Engineer: The target is a glutathione S-transferase from Panicoideae: MARFWAAYIDDKLLSSFLTTSTGKTDEERAEGRRQSSAAAEVLEEALKEYSKGRLFFGGDSVGYVDIVLGGFIPWLRLIDRSTGSKQFDAGMTPLLAAWLEHFGSLDAAKAVMPDLERLVAESDRVL

The starting design is an 84-residue minibinder: MLEFFKELFEKIKKEVEKGNLEQAFRLLGLIGDPLPFFRIISLIKKGKFKEAYDVYVEAYEKYGINVDKEELKKEFEKIKKELE

Predicted structure:
Amino acid sequence: MARFWAAYIDDKLLSSFLTTSTGKTDEERAEGRRQSSAAAEVLEEALKEYSKGRLFFGGDSVGYVDIVLGGFIPWLRLIDRSTGSKQFDAGMTPLLAAWLEHFGSLDAAKAVMPDLERLVAESDRVL
Amino acid sequence: MLEFFKELFEKIKKEVEKGNLEQAFRLLGLIGDPLPFFRIISLIKKGKFKEAYDVYVEAYEKYGINVDKEELKKEFEKIKKELE
């Protein structure tokens, strides 16, 4: 089922992030945020099922789905900054919120993720 | 919708299956830089499909990932027709 969740992330979560970030009207961007919230709730249930009370989709250790989703952490952080909200809100998706903190704190993840302030500055120029 | 990451996800899956998490995290780095993809979408919205194609190819080639250029051209033509 790991391939299913990677495809889900690419199809639903990525699409929602692009709509939120590049939508031309407030209405388009709001629809992107609704789609992102819906995708997060689906992923929350998947994390609940596969982590079995542990940290990651892979359980005690990082698995394939964790790496795929982890790649979107800079996207989440950029969108959170630009909207003043939390895409993985602890009130709605507490396991994903905790996952974000755990995965994002891994040295291997930090080594490959861009600096948020650079992304903020450059996204304003690109968008 | 472009399937930006289909080939990348397959490469990540293979590296994880091999137990090569160092390489899997390196491939994650392509996902984790949203700026090329924001530029691609912005260019598409401006009708600059050739430029968007070039940015897409450049982003993948930076990480050593082959792009099926004929399939990609078909996807961009599909998007262009949908926006007309």

Where do they meet?

Analyst: On a largely helical, hydrophobic face of the target. Binder helix 1 lies against target L14, Y64, V68 and F72, helix 2 runs past I67, G71 and F103, and helix 3 covers L18, W75 and L119. Every structure and outcome here is computed, and none is measured.

Engineer: In which direction does E3K/F25G push predicted binding?

Analyst: Downward. Binder F25 in helix 2 rests against target V62, I67, F103, A108 and A109; glycine keeps none of that, and the pose shifts. In helix 1, E3 only grazes target D10, and K3 finds no lasting partner. Losing the ring is the likelier cause, though the mutations aren't separated.

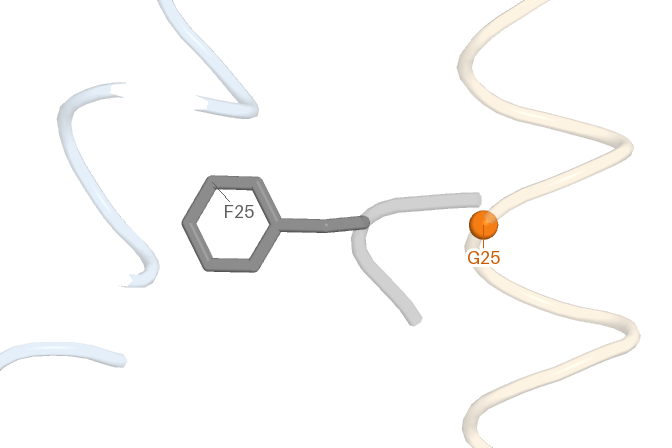
F25G, with the old binder laid onto the new pose and no target residue near enough to draw; close-ups show old side chains gray, new ones orange and target residues blue. Only one of the repeated predictions is pictured each time, with dashes for its possible hydrogen bonds; the text goes by what most predictions agree on, which may be fewer bonds.

Engineer: Would F5D be expected to help or hurt the interaction?

Analyst: Hurt, badly. Binder F5 in helix 1 lies against target L14 and F72, and with aspartate the model cannot place the binder reliably. Burying a charge among those greasy side chains is probably costly.

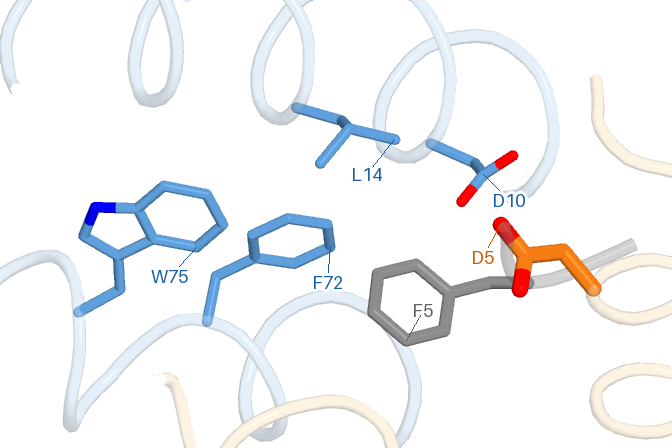
F5D beside target D10, L14, F72 and W75.

Engineer: Say whether L28S hurts or helps modelled binding.

Analyst: Neither. Binder L28 in helix 2 touches target I67, G70, G71 and F103, while serine only brushes I67, G71 and V112. The leucine's bulk seems dispensable, but with no gain we keep the starting design.

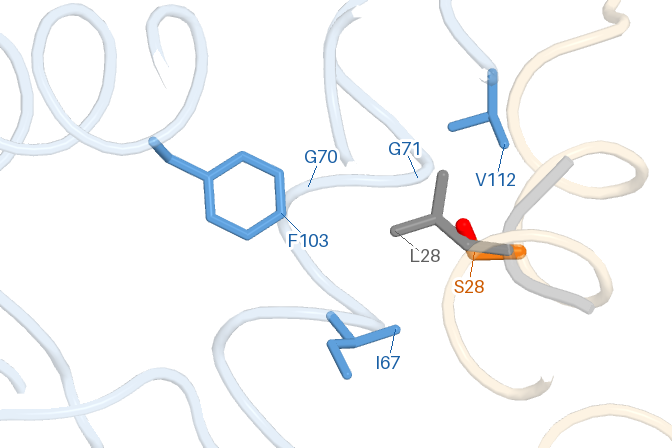
L28S near target I67, G70, G71, F103 and V112.

Engineer: Is the effect of L28F on predicted affinity positive, negative or null?

Analyst: Strongly negative. The leucine's fit against target I67, G70 and G71 gives way to an uncertain complex. Those glycines let the binder's helix come close, which may leave too little room for a rigid ring.

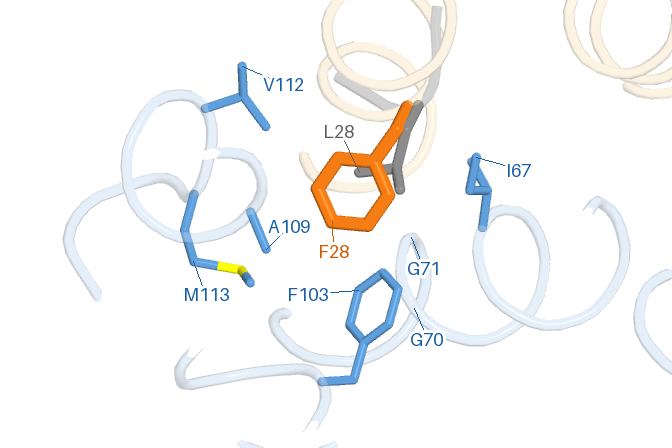
L28F among target I67, G70, G71, F103, V112 and M113.

Engineer: Which way does I31Q move computed binding?

Analyst: Nowhere; it stays put. Like isoleucine, glutamine at this helix 2 position contacts target G71 and F72 and keeps a backbone hydrogen bond to W75. It adds a hydrogen bond to the V68 backbone, perhaps offset by losses elsewhere, such as binder F38 leaving target L78. We keep I31.

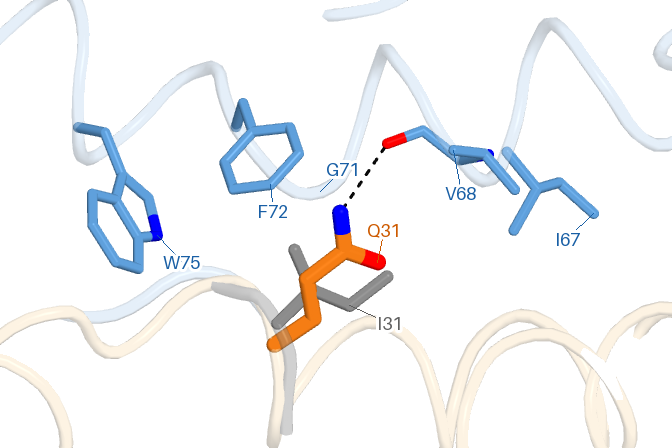
I31Q beside target V68, G71, F72 and W75.

Engineer: Would G29A help or hurt, according to the predictions?

Analyst: Help. Binder G29 in helix 2 scarcely reaches target V112, whereas alanine's methyl group settles against it. Alanine also favors a helix more than glycine does, and either effect could contribute. The G29A variant becomes the best design so far.

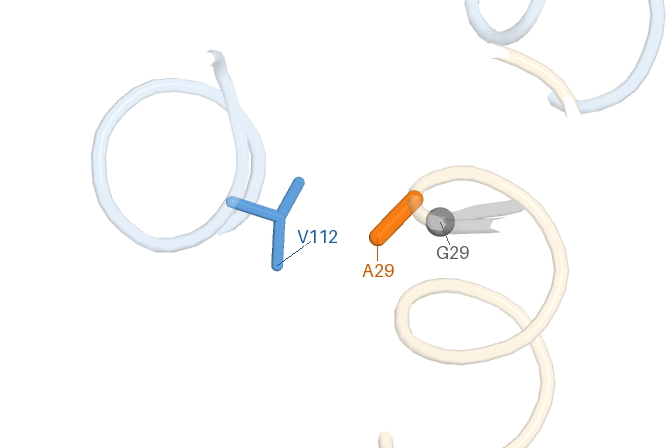
G29A next to target V112.

Engineer: Tell me whether F5K/I12L hurts or helps predicted binding.

Analyst: It hurts severely. In the best design so far, F5 meets target L14, F72 and W75, and I12, further along helix 1, meets Y64 and I67. The double mutant has no dependable placement. Another charge at position 5 could account for that, so I12L can't be judged separately.

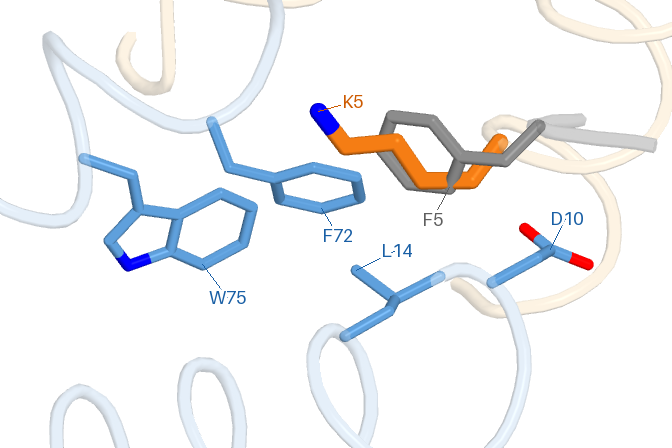
F5K near target D10, L14, F72 and W75.

Engineer: Is L2F positive, negative or null for modelled affinity?

Analyst: Very negative. Binder L2, in the N-terminal loop, makes a backbone hydrogen bond to target D10. Phenylalanine holds no stable contact, and neighboring M1 also leaves D10. The terminus may be displaced, but these small changes don't fully explain so large a drop.

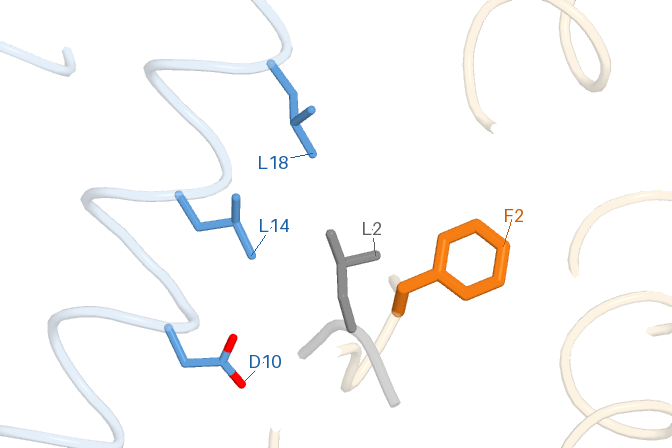
L2F near target D10, L14 and L18.

Engineer: In which direction does F5I/G32V push the binding prediction?

Analyst: Far downward. Isoleucine at binder position 5 retains target L14 but loses F72 and W75. In helix 2, G32 forms a backbone-to-backbone hydrogen bond with target G71; valine trades it for contacts with G71, P74, M113 and P114, while binder L28 loses G70 and F103. Valine may wedge the helices apart, but either mutation could be responsible.

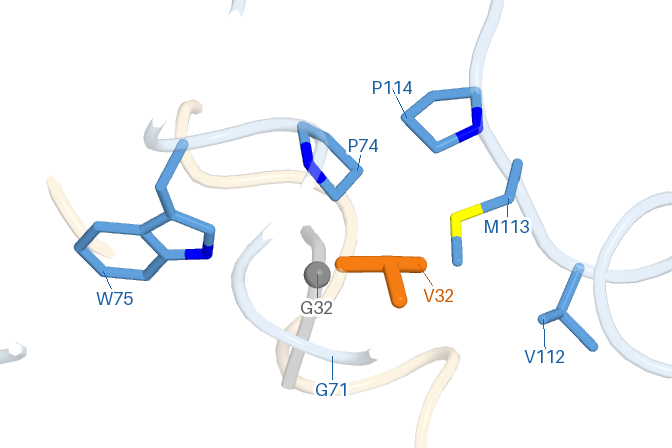
G32V among target G71, P74, W75, V112, M113 and P114.

Engineer: Would G32A alone be expected to help or hurt?

Analyst: Neither, really. Alanine gives up the backbone bond to target G71 and touches P74, while binder D33 gains a salt bridge with target R118. A methyl group apparently fits, with gains and losses roughly balanced. G32 stays.

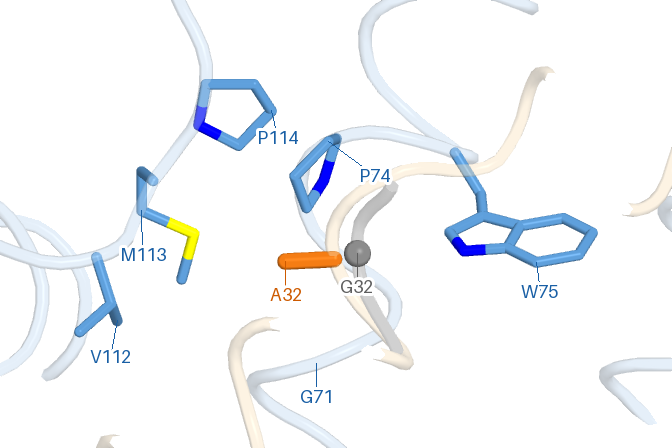
G32A beside target G71, P74 and W75.

Engineer: Say whether F5L hurts or helps computed binding.

Analyst: It hurts a great deal. Without the binder's ring against target L14, F72 and W75, the model settles on no trustworthy arrangement. Leucine is hydrophobic too, so I infer that the ring's size or flat shape matters.

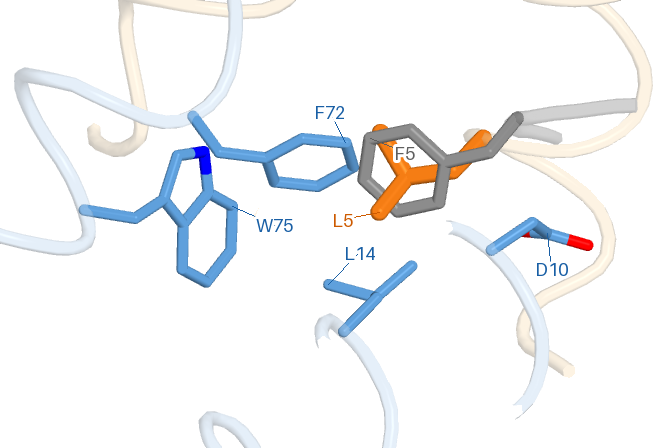
F5L facing target D10, L14, F72 and W75.

Engineer: Is the predicted effect of F5A on affinity positive, negative or null?

Analyst: Sharply negative, and again the placement is unreliable. A methyl group presumably cannot span the space between target L14, F72 and W75. Charged, aliphatic and small replacements have all fared poorly here, consistent with F5 being an aromatic anchor.

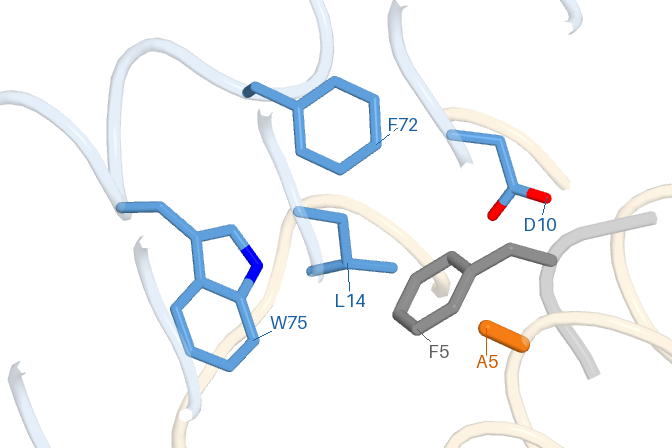
F5A with target D10, L14, F72 and W75.

Engineer: Where does V16L/L28F send predicted binding?

Analyst: Steeply downward. Binder V16 in helix 1 normally leans on target Y64, and L28 on the patch around G70 and G71, but this pair yields no credible complex. L28F did the same alone, so we learn little about V16L.

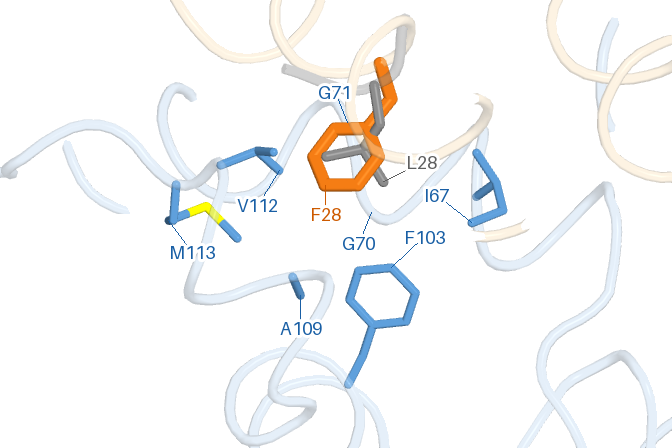
L28F beside target I67, G70, G71, F103, V112 and M113.

Engineer: Would L28S help or hurt the modelled interaction now that A29 is present?

Analyst: Help. Serine gives up leucine's contacts with target G70 and F103, stays against I67, and hydrogen-bonds to the backbones of I67 and G71. Nearby, binder A24, F25 and R26 gain target I67, L106 and V112, respectively, suggesting that helix 2 seats more snugly. The same mutation was neutral beside G29, so its value appears to depend on its neighbor. G29A/L28S is now the best design so far.

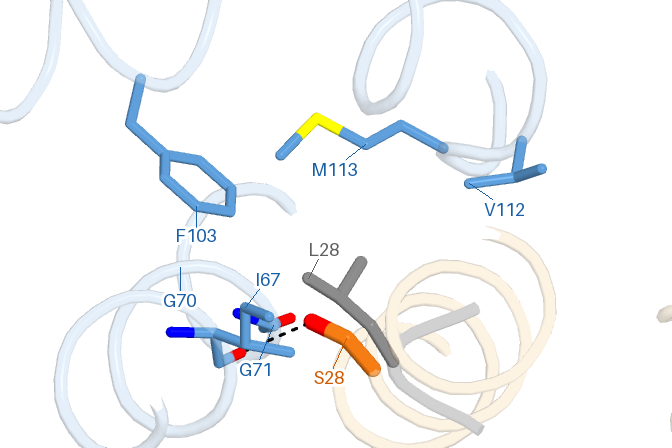
L28S near target I67, G70, G71, F103, V112 and M113.

Engineer: Tell me whether I12L/S28N is predicted to hurt or help binding.

Analyst: To hurt, heavily. Binder I12 sits against target Y64, I67 and V68, and S28 bonds to the target's backbone; with both replaced, the binding mode becomes uncertain. Asparagine may be the wrong shape for those bonds, or leucine may fit less well than isoleucine. This step can't distinguish them.

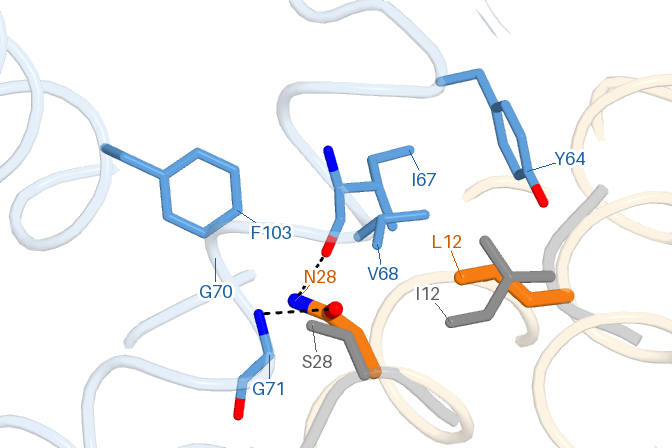
I12L/S28N with target Y64, I67, V68, G70, G71 and F103.

Engineer: Is A29G/F38V positive, negative or null for computed affinity?

Analyst: Null. Binder position 29 goes back to skimming target V112. In helix 3, F38 covers target L18, S21, T22 and W75, whereas valine reaches only V126. Contacts return elsewhere, including binder F5 with target F72, and may compensate, but they don't clearly explain why so much can be lost at no cost. We keep A29 and F38.

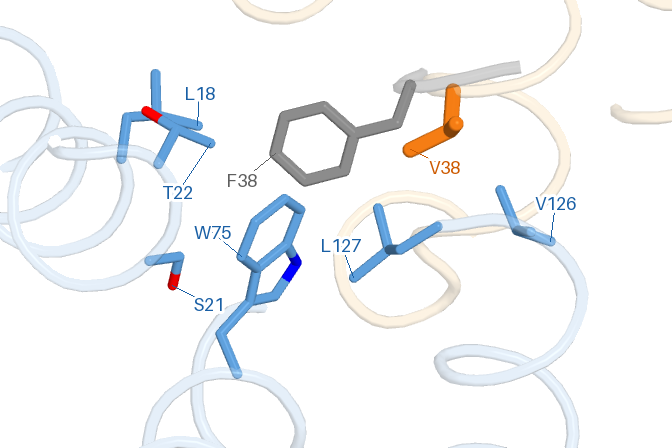
F38V among target L18, S21, T22, W75, V126 and L127.

Engineer: In which direction does L2H/L35V push modelled binding?

Analyst: Upward. Binder L2 by now only glances off target D10 and L18, and histidine makes firmer contact with L18. In helix 3, valine keeps leucine's contacts with target E122 and V126 but drops L119 and S123, while binder R39 gains V126. Both ends may fit better, though neither mutation can take the credit alone. The pair joins the best design so far.

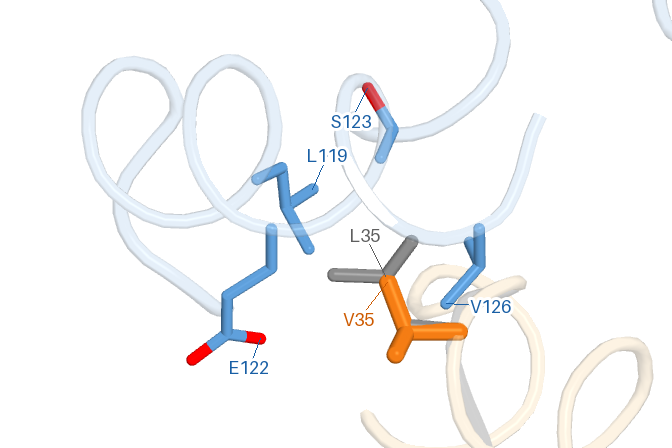
L35V beside target L119, E122, S123 and V126.

Engineer: Would F25L/S28I be expected to help or hurt?

Analyst: Hurt, by a wide margin. Leucine at binder position 25 touches target A108 and V112, abandoning V62, I67, F103, L106 and A109. Isoleucine at 28 contacts target I67 and G71 but has no hydroxyl to bond with their backbones. Both losses are plausible causes.

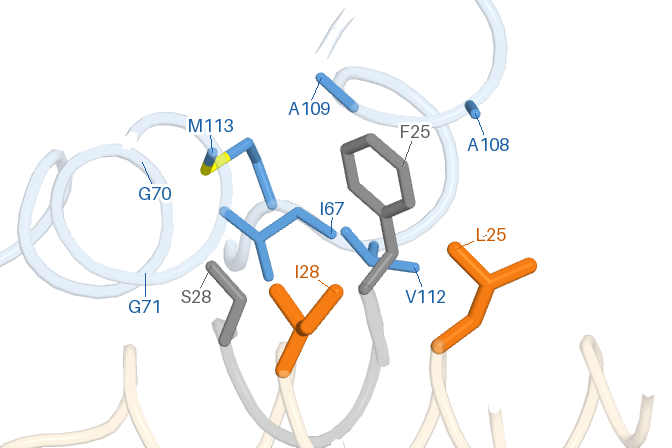
F25L/S28I near target I67, G70, G71, A108, A109, V112 and M113.

Engineer: Which design comes out best overall?

Analyst: The one carrying L2H/L28S/G29A/L35V, which has a confidently modelled interface and is predicted to bind far better than the start. Its sequence is: MHEFFKELFEKIKKEVEKGNLEQAFRLSALIGDPVPFFRIISLIKKGKFKEAYDVYVEAYEKYGINVDKEELKKEFEKIKKELE

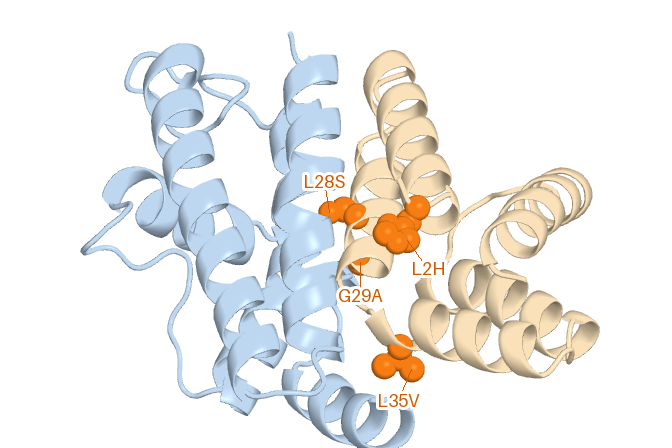
The final complex, with the target pale blue, the binder pale orange and side chains that differ from the start as orange spheres.

Engineer: So what does this target want from a binder?

Analyst: The predictions favor aromatic anchors combined with small residues where the helices approach closely. Binder F5, against target L14 and W75, is the clearest requirement. F25, in the hydrophobic patch around target I67 and F103, also looks valuable, although it is only ever changed alongside another residue. Binder F9, I12 and V16 supply hydrophobic cover around target Y64, but their individual worth is untested.

Along helix 2, the favored combination is serine at 28, bonding to the backbones of target I67 and G71, with alanine at 29 against V112. Position 32 accepts glycine or alanine, and 31 accepts isoleucine or glutamine. Histidine at 2 and valine at 35 are favored as a pair, while F38 may be more replaceable than its broad contact suggests.

The predictions argue against a charged or smaller side chain at 5 and phenylalanine at 2 or 28. With less certainty, they also discourage shrinking F25, putting asparagine or isoleucine at 28, and crowding position 32 with valine.